# Side-chain substitutions in a minibinder against putative steroid dehydrogenase 2

The starting design was a helical, 66-residue minibinder modelled against putative steroid dehydrogenase 2 from *Caenorhabditis elegans*.

Target sequence: MDIQWFATGVGAAVVLYIFYHFIRIILNILVPYAFCQPIDLKKKAGASWAVVTGATDGIGKSYSFELARRGFNVYIVSRTQSKLEQTKKDILEKQPDIEVRFATYDFTNPSVTDYEKLLSKLNEVSVGILINNVGMFFDYPEMLHKINGGIDSIANVIIINTLPATLLSAGILPQMVSRKAGIIVNIGSFAGVVKLAEWSIYSATKKYVEWLTGCLRKEYSHHGIIFQAITPAMVATKMAGNPNTSFFCPDSDTFARSALNTIGHASETTGYIAHQIQCEILKLLPDFVIDRSIKKGNAEFREKALAKSENKPLA

Starting binder sequence: SFEKDLKKFYKSLRKSLKKAAKIAKKLAKKGNPVLAILLIFFVFYREFVKFAYNSDGFNGFFFFPF

Modelled complex:
């Protein structure tokens, strides 16, 4: 065998590998967002209630509204009772024929006893879909030892981004297993898909959510339960600073509708076609390019955030 | 400017692909069409990585603070 035939064989394998990955990129974008029709979520869930955490603002609120529009009764869980009361009223104005319940919970509270009380309330209804959306963000990117608010802030982010999704899933799964049907959606972030300097805790907690979802999907593979991880990029929310909407930065209602349409078609996806395009392009780049981009973006973000806090008077 | 960066990318890409096309034709004539294809892929990828690394507009496209 001469060296040219061996080199040609190796080269052909490399070309086929490149082509395979190009096709995968196209399918990851087109199948969930262009080629598949939305499933009947209420039929697939096997029960009529949707539980949504972090439901009074942003993506969580939009999930609650869209699930109500699709005929679910909605159980919303957030920290502030007055916001829950207003969100309930707003949902019922648009969807008067469904039921809405709420419960207050401060998800920075790690108390197992308090989680057992919350789960007792949630298990009073047949939960078809659980949306684990509650989460928290840092004021700006910073090295771990210099994070604003110190170890108290670090602990709160770890607790709120990991514990609710874990414990609420564990406590609701028994009824889903008994019914052999259910849907659990865990809202991560694209921040959990890449390692991000100066966002270390946030990135790690969002990776935890993605990783946990994948583990549970394998664990419950014969129980008729769908586990989905959603890893969005920028969505126009108060948490994001109310950016202008664009093709790459949808409003939360547009995002939630798109993400809900991917259930049953994608086990892990960004939730929105433009975010999927961004994600697939980013995966083609070497780490040193991504690291440089993040370093520049972090410096700009921190400068803007510190300038705002310096210029804002005490109320 | 992102538009300025894109024009620079296209100009550099066309120049590099023109040089690579001459080499690729020689490789294909010598019975190495797979190596010719790989050369074209490599040149495109190298130019794309240079653009992504150096373009402030492209870096802004992928920065999402979450």
């Amino acid at each position: 065998m001469d060296i040219q035939w061996f080199a040609t064989g190796v080269g052909a394998a490399v070309v086929l590998y490149i082509f395979y990955h190009f096709i995968r990129i196209i399918l990851n974008i087109l199948v969930p967002y262009a080629f598949c029709q939305p499933i009947d979520l209420k039929k697939k869930a096997g029960a009529s209630w949707a539980v949504v955490t972090g439901a009074t603002d942003g993506i969580g609120k939009s999930y609650s509204f869209e699930l109500a529009r699709r005929g679910f009764n909605v159980y919303i869980v957030s920290r502030t009772q007055s916001k829950l009361e207003q969100t309930k009223k707003d949902i019922l104005e648009k969807q008067p024929d469904i039921e809405v319940r709420f419960a207050t919970y401060d998800f920075t509270n790690p108390s197992v006893t308090d989680y057992e009380k919350l789960l007792s309330k949630l298990n009073e209804v047949s939960v078809g879909i659980l949306i684990n959306n509650v989460g928290m963000f840092f004021d700006y990117p910073e090295m771990l030892h210099k994070i604003n608010g110190g170890i108290d802030s670090i602990a709160n982010v770890i607790i709120i981004n990991t514990l609710p999704a874990t414990l609420l899933s564990a406590g609701i799964l028994p009824q889903m297993v008994s019914r052999k049907a259910g849907i659990i959606v865990n809202i991560g972030s694209f921040a959990g898909v890449v390692k991000l300097a100066e966002w270390s805790i946030y990135s790690a907690t969002k990776k935890y959510v993605e990783w946990l979802t994948g583990c549970l999907r394998k664990e419950y593979s014969h129980h008729g339960i769908i586990f989905q991880a959603i890893t969005p990029a920028m969505v126009a929310t108060k948490m994001a600073g109310n950016p202008n909407t664009s093709f790459f930065c949808p409003d939360s209602d547009t995002f939630a509708r798109s993400a809900l349409n991917t259930i049953g078609h994608a086990s892990e996806t960004t939730g929105y076609i433009a975010h999927q395009i961004q994600c697939e392009i980013l995966k083609l780049l070497p780490d040193f390019v991504i690291d440089r981009s993040i370093k520049k973006g972090n410096a700009e973000f921190r400068e803007k955030a510190l300038a705002k806090s310096e210029n804002k008077p005490l109320a | 400017s992102f538009e300025k960066d894109l024009k620079k990318f296209y100009k550099s890409l066309r120049k590099s692909l023109k040089k690579a096309a001459k080499i690729a034709k020689k490789l294909a004539k010598k019975g190495n069409p797979v190596l010719a294809i790989l050369l074209i892929f490599f040149v495109f990828y190298r130019e794309f990585v240079k653009f992504a690394y150096n373009s402030d507009g492209f870096n802004g496209f992928f920065f999402f603070p979450f």

The binder's second helix laid Val34, Leu38 and Phe41 along the target's N-terminal helix, then ran past target residues 281–292. Its third helix and tail set a cluster of phenylalanines against a largely hydrophobic surface, while binder Asp56 formed a salt bridge with target Lys296.

All structures and binding changes were computed, and none was checked by experiment. Each variant was built on the current lead, initially the starting design. Residues belong to the binder unless marked as the target's.

## Leucine in place of Ala52, methionine in place of Phe62

The predicted binding verdict on this pair was a large loss, and the starting design stayed. Ala52 had rested against target Leu285, and Phe62 against target Gln278, Ile281 and Leu282. The variant could not be placed reliably, leaving no new contacts to explain the drop.

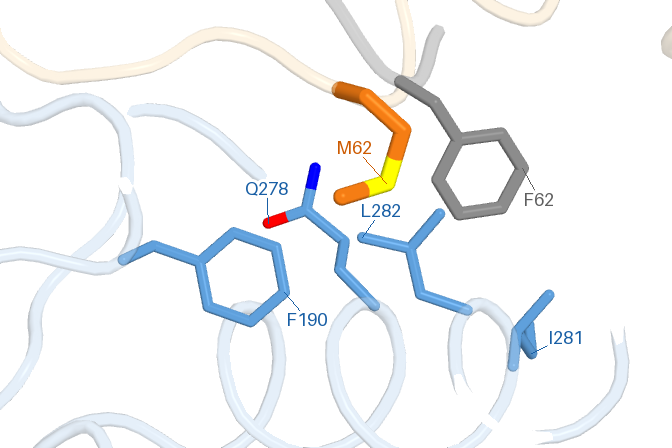
Methionine (orange) in place of Phe62 (gray), with target Phe190, Gln278, Ile281 and Leu282 (blue). Dashes in these pictures mark polar contacts in a single prediction; the text goes by what most predictions agree on, which may be fewer bonds.

## Phenylalanine in place of Val34, isoleucine in place of Phe41

Modelled binding after these substitutions was stronger, making this the current lead. Phe34 kept valine's contacts with target Gly11 and Ala12 and added target Thr8 and Val15, while Ile41 only grazed target Ile18. Glycine and alanine leave room on a helix face, which the larger ring plausibly filled. The distant Phe66 also gained contacts.

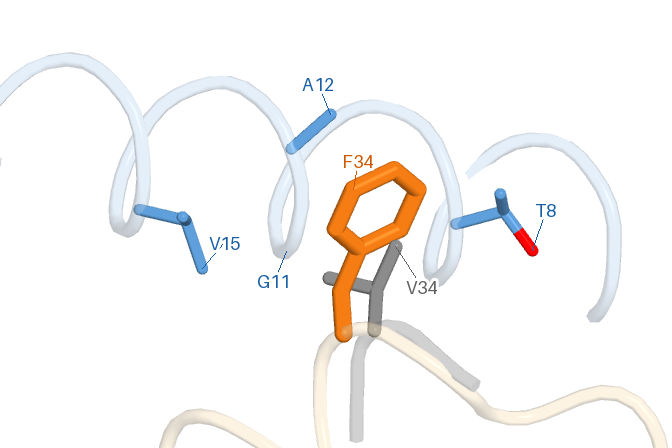
Phenylalanine in place of Val34, with target Thr8, Gly11, Ala12 and Val15.

## Valine in place of Ile37, arginine in place of Phe64, threonine in place of Phe66

This variant was expected to bind more weakly than the current lead and was dropped. Val37 still met target Val15, but Arg64 gave up packing against target Phe190 and Ala233. Thr66 added hydrogen bonds while losing the ring's contacts with target Phe137, Met239 and Ala240. Phe63 also lost packing, so the polar gains apparently fell short.

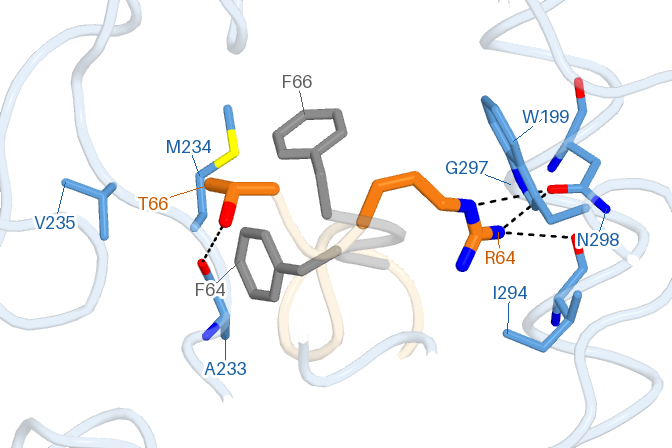
Threonine in place of Phe66 and arginine in place of Phe64, with target Trp199, Ala233 and Met234.

## Valine in place of Phe48, tryptophan in place of both Tyr53 and Phe64

The calculations suggested poorer binding, so the lead stood. Trp53 reproduced tyrosine's contacts, but Val48 lost target Ile281 and scarcely reached target Leu285, probably being too short. Trp64 exchanged target Phe190 and Ala233 for target Met234.

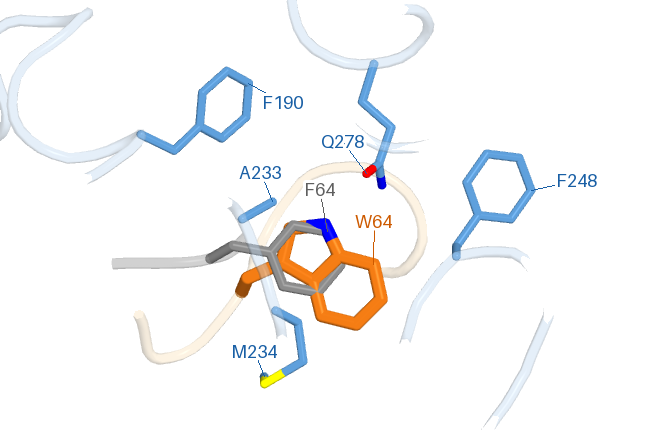
Tryptophan in place of Phe64, with target Phe190, Ala233 and Met234.

## Glycine in place of both Ala52 and Asn59, leucine in place of Phe66

This variant showed poorer predicted binding and was set aside. Gly52 lost target Leu285, Gly59 lost a backbone hydrogen bond to target Ser293, and Leu66 retained only target Phe137. Besides offering less surface, the flexible glycines may have loosened their helices.

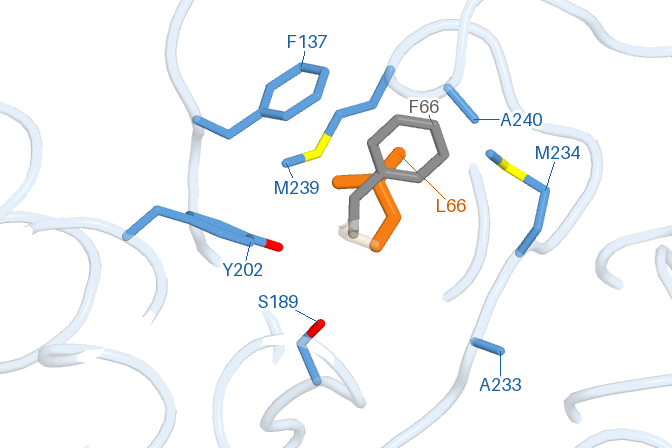
Leucine in place of Phe66, with target Phe137, Ser189, Met239 and Ala240.

## Alanine in place of Val49, tyrosine in place of Phe66

The computed verdict was that binding worsened, and neither substitution was kept. Ala49 no longer reached target Pro286. Tyr66 made a backbone hydrogen bond to target Tyr202 but lost phenylalanine's packing, perhaps because its hydroxyl suited that nonpolar patch poorly.

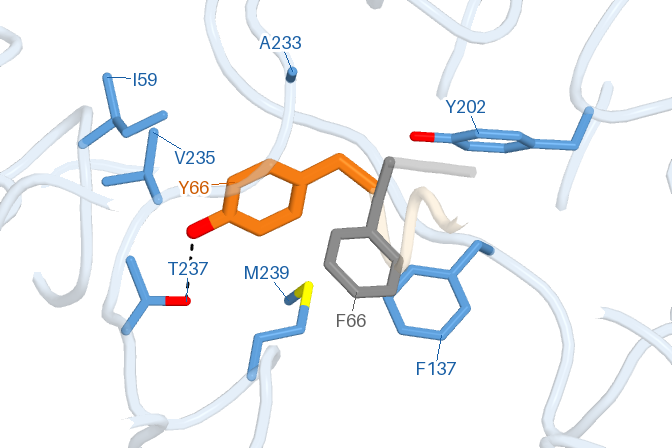
Tyrosine in place of Phe66, with target Phe137, Tyr202 and Met239.

## Valine in place of Ala52, histidine in place of Phe58, lysine in place of Asn59

Predicted binding after these substitutions was weaker, leaving the lead unchanged. Val52 added target Val289, and Lys59 traded its hold on target Ser293 for a salt bridge with target Glu300. The more polar His58 left target Leu285. The new charge pair seemingly could not offset the losses.

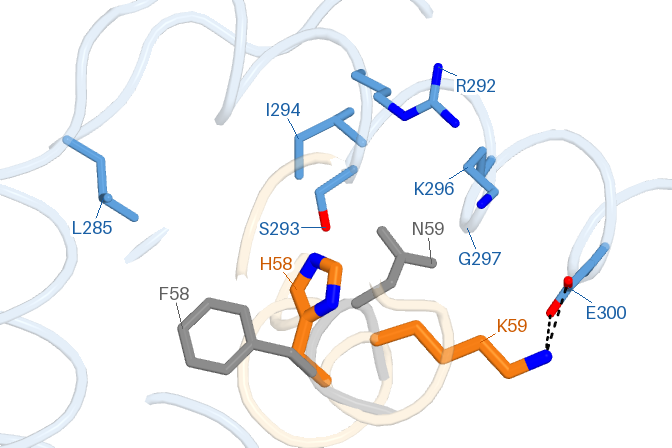
Lysine in place of Asn59 and histidine in place of Phe58, with target Leu285, Ser293 and Glu300.

## Glutamine in place of Asn32, tryptophan in place of Phe61, tyrosine in place of Phe63

This variant was expected to bind more strongly than the current lead and replaced it. In the loop, Asn32 had only brushed target Gln4, whereas the longer Gln32 hydrogen-bonded to that residue's backbone and to target Thr8. Trp61 added target Ile281. Tyr63 kept the ring's packing, added target Ile294 and formed hydrogen bonds to target Trp199 and Asn298. Each extended existing contacts, so any could have contributed.

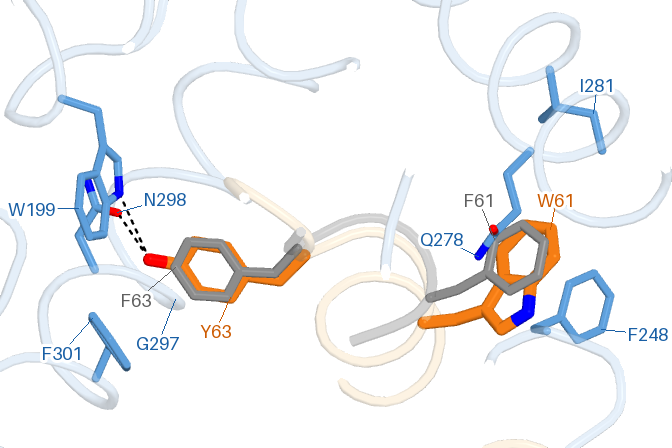
Tyrosine in place of Phe63 and tryptophan in place of Phe61, with target Trp199, Phe248, Ile281 and Asn298.

## Phenylalanine in place of Leu35, leucine in place of Phe62, glycine in place of Pro65

Modelling suggested better binding, and all three were carried forward. Leu35 had lacked a stable contact, but Phe35 covered target Ala7 and Gly11, again pairing a ring with small residues. Leu62 retained only target Leu282 and Leu285, and Gly65 gave up target Trp199. The smaller residues may have let their neighbours settle, since Phe58 gained target Ile281 and Phe64 gained target Pro243.

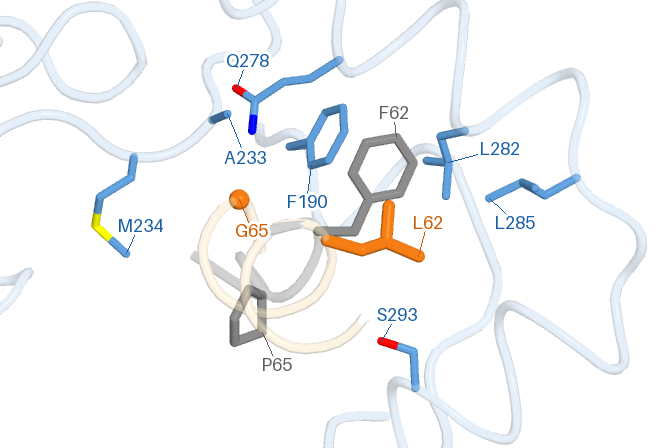
Leucine in place of Phe62 and glycine in place of Pro65, with target Phe190, Met234, Leu282 and Leu285.

## Asparagine in place of Gln32, alanine in place of Tyr53

This variant showed poorer computed binding and was discarded. Asn32 lost the hydrogen bond to target Thr8. Tyr53 had lain across target Phe288, Val289 and Arg292, which alanine hardly reached. Both replacements were probably too short.

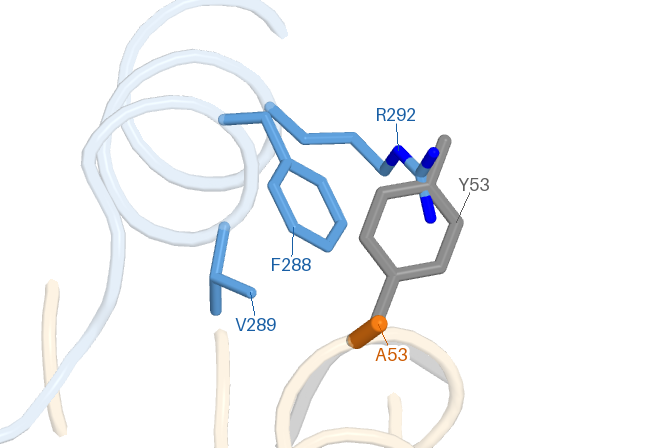
Alanine in place of Tyr53, with target Phe288, Val289 and Arg292.

## Glutamine in place of Phe34, leucine in place of Tyr63

The predicted verdict was weaker binding, so the lead held. Gln34 lost target Val15. Leu63, lacking a hydroxyl, forfeited the hydrogen bonds to target Trp199 and Asn298 and sat against target Ser293 and Ile294. Either missing ring could explain the decline.

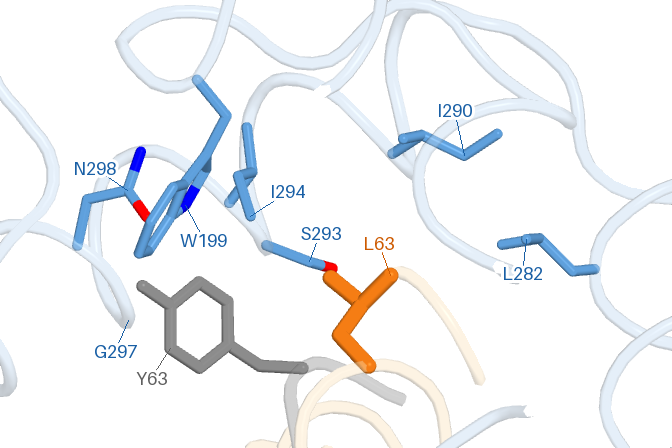
Leucine in place of Tyr63, with target Trp199, Ser293, Ile294 and Asn298.

## Alanine in place of Lys30, leucine in place of Asn59

Modelled binding after this pair was stronger, giving a new lead. Ala30 preserved a backbone hydrogen bond to target Gln4. Leu59 kept asparagine's contacts with target Ser293 and added target Arg292 and Lys296, plausibly along the nonpolar stems of those charged side chains. That made Leu59 the likelier contributor, although it was not tested alone.

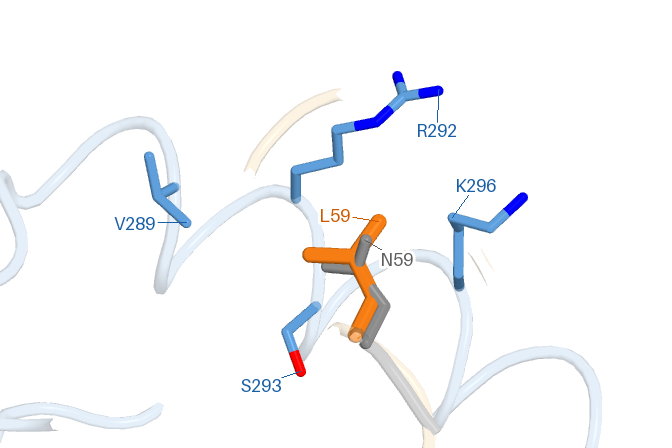
Leucine in place of Asn59, with target Arg292, Ser293 and Lys296.

## Arginine in place of both Lys7 and Lys11, aspartate in place of Phe64

This variant was expected to bind on par with the current lead, which stayed. Positions 7 and 11, in the first helix, had no lasting target contact before or after. Asp64 surrendered most of the ring's packing against target Met234, Pro243 and Cys249. The contacts did not explain why this cost so little.

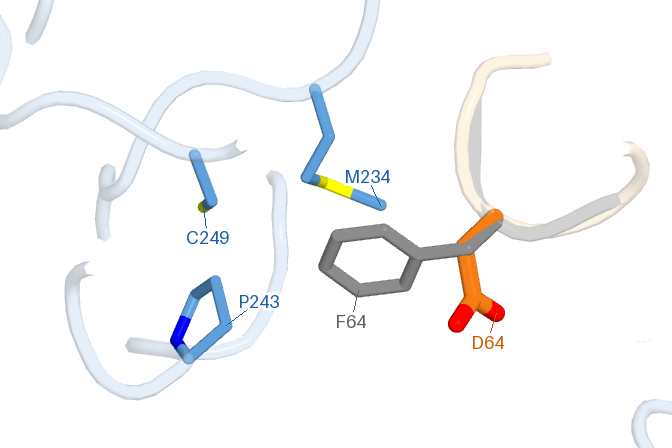
Aspartate in place of Phe64, with target Met234, Pro243 and Cys249.

## Leucine in place of Tyr45, phenylalanine in place of Leu59, tyrosine in place of Leu62

The calculations suggested far poorer binding, and none of the three was kept. Tyr45 had hydrogen-bonded to the backbone of target Leu284, whereas Leu45 made no lasting contact. Phe59 traded target Arg292 for target Gly297 and, like Tyr63, lost its backbone hydrogen bond to target Ser293. Tyr62 exchanged target Leu285 for target Ser293. The missing hydroxyl at position 45, crowding by the two new rings, or both may have been responsible.

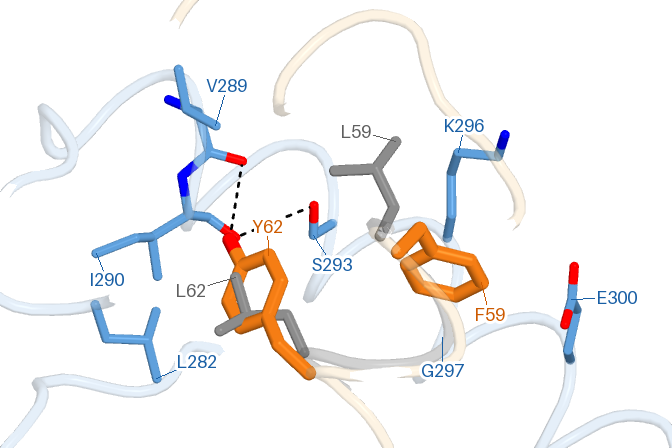
Tyrosine in place of Leu62 and phenylalanine in place of Leu59, with target Leu282, Ser293, Lys296 and Gly297.

## Aspartate in place of both Lys8 and Phe64

This variant showed essentially unchanged predicted binding, and the lead was retained. Neither residue at position 8 engaged the target steadily, and Asp64 again only skimmed target Met234. The repeat implied that the Phe64 ring contributed little in this lead.

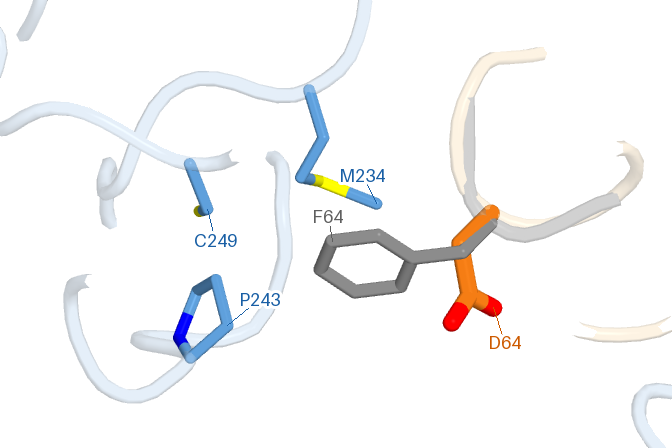
Aspartate in place of Phe64, beside target Met234, Pro243 and Cys249.

## The final design

The best design overall was the lead that introduced Ala30 and Leu59, and it was predicted to bind far more strongly than the starting design. It also carried Gln32, Phe34, Phe35, Ile41, Trp61, Leu62, Tyr63 and Gly65.

Final binder sequence: SFEKDLKKFYKSLRKSLKKAAKIAKKLAKAGQPFFAILLIIFVFYREFVKFAYNSDGFLGWLYFGF

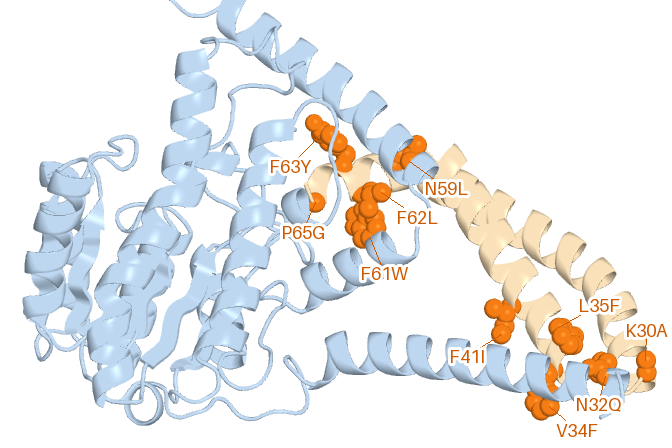
The final complex, with the target pale blue, the binder pale orange and the substituted side chains as orange spheres.

## What this target wants from a binder

The predictions favored broad nonpolar packing supported by hydrogen bonds, though substitutions always came in groups, so each preference was an inference. Along the target's N-terminal helix, they favored rings at binder positions 34 and 35, over small target residues, and glutamine at 32 to reach target Thr8.

Around target residues 278–301, the best model kept Tyr45, Phe48, Val49, Tyr53, Phe58 and the Asp56 salt bridge. There the predictions favored leucines at 59 and 62, tryptophan at 61, and tyrosine at 63 for both packing and hydrogen bonding. Every variant that replaced the terminal Phe66 fared worse.

The predictions argued against shortening side chains at 45, 48, 49 or 53, replacing Ala52, adding rings at 59 and 62 together, or making 34 or 58 polar. Positions 7, 8 and 11 appeared tolerant, and in the final lead position 64 accepted aspartate.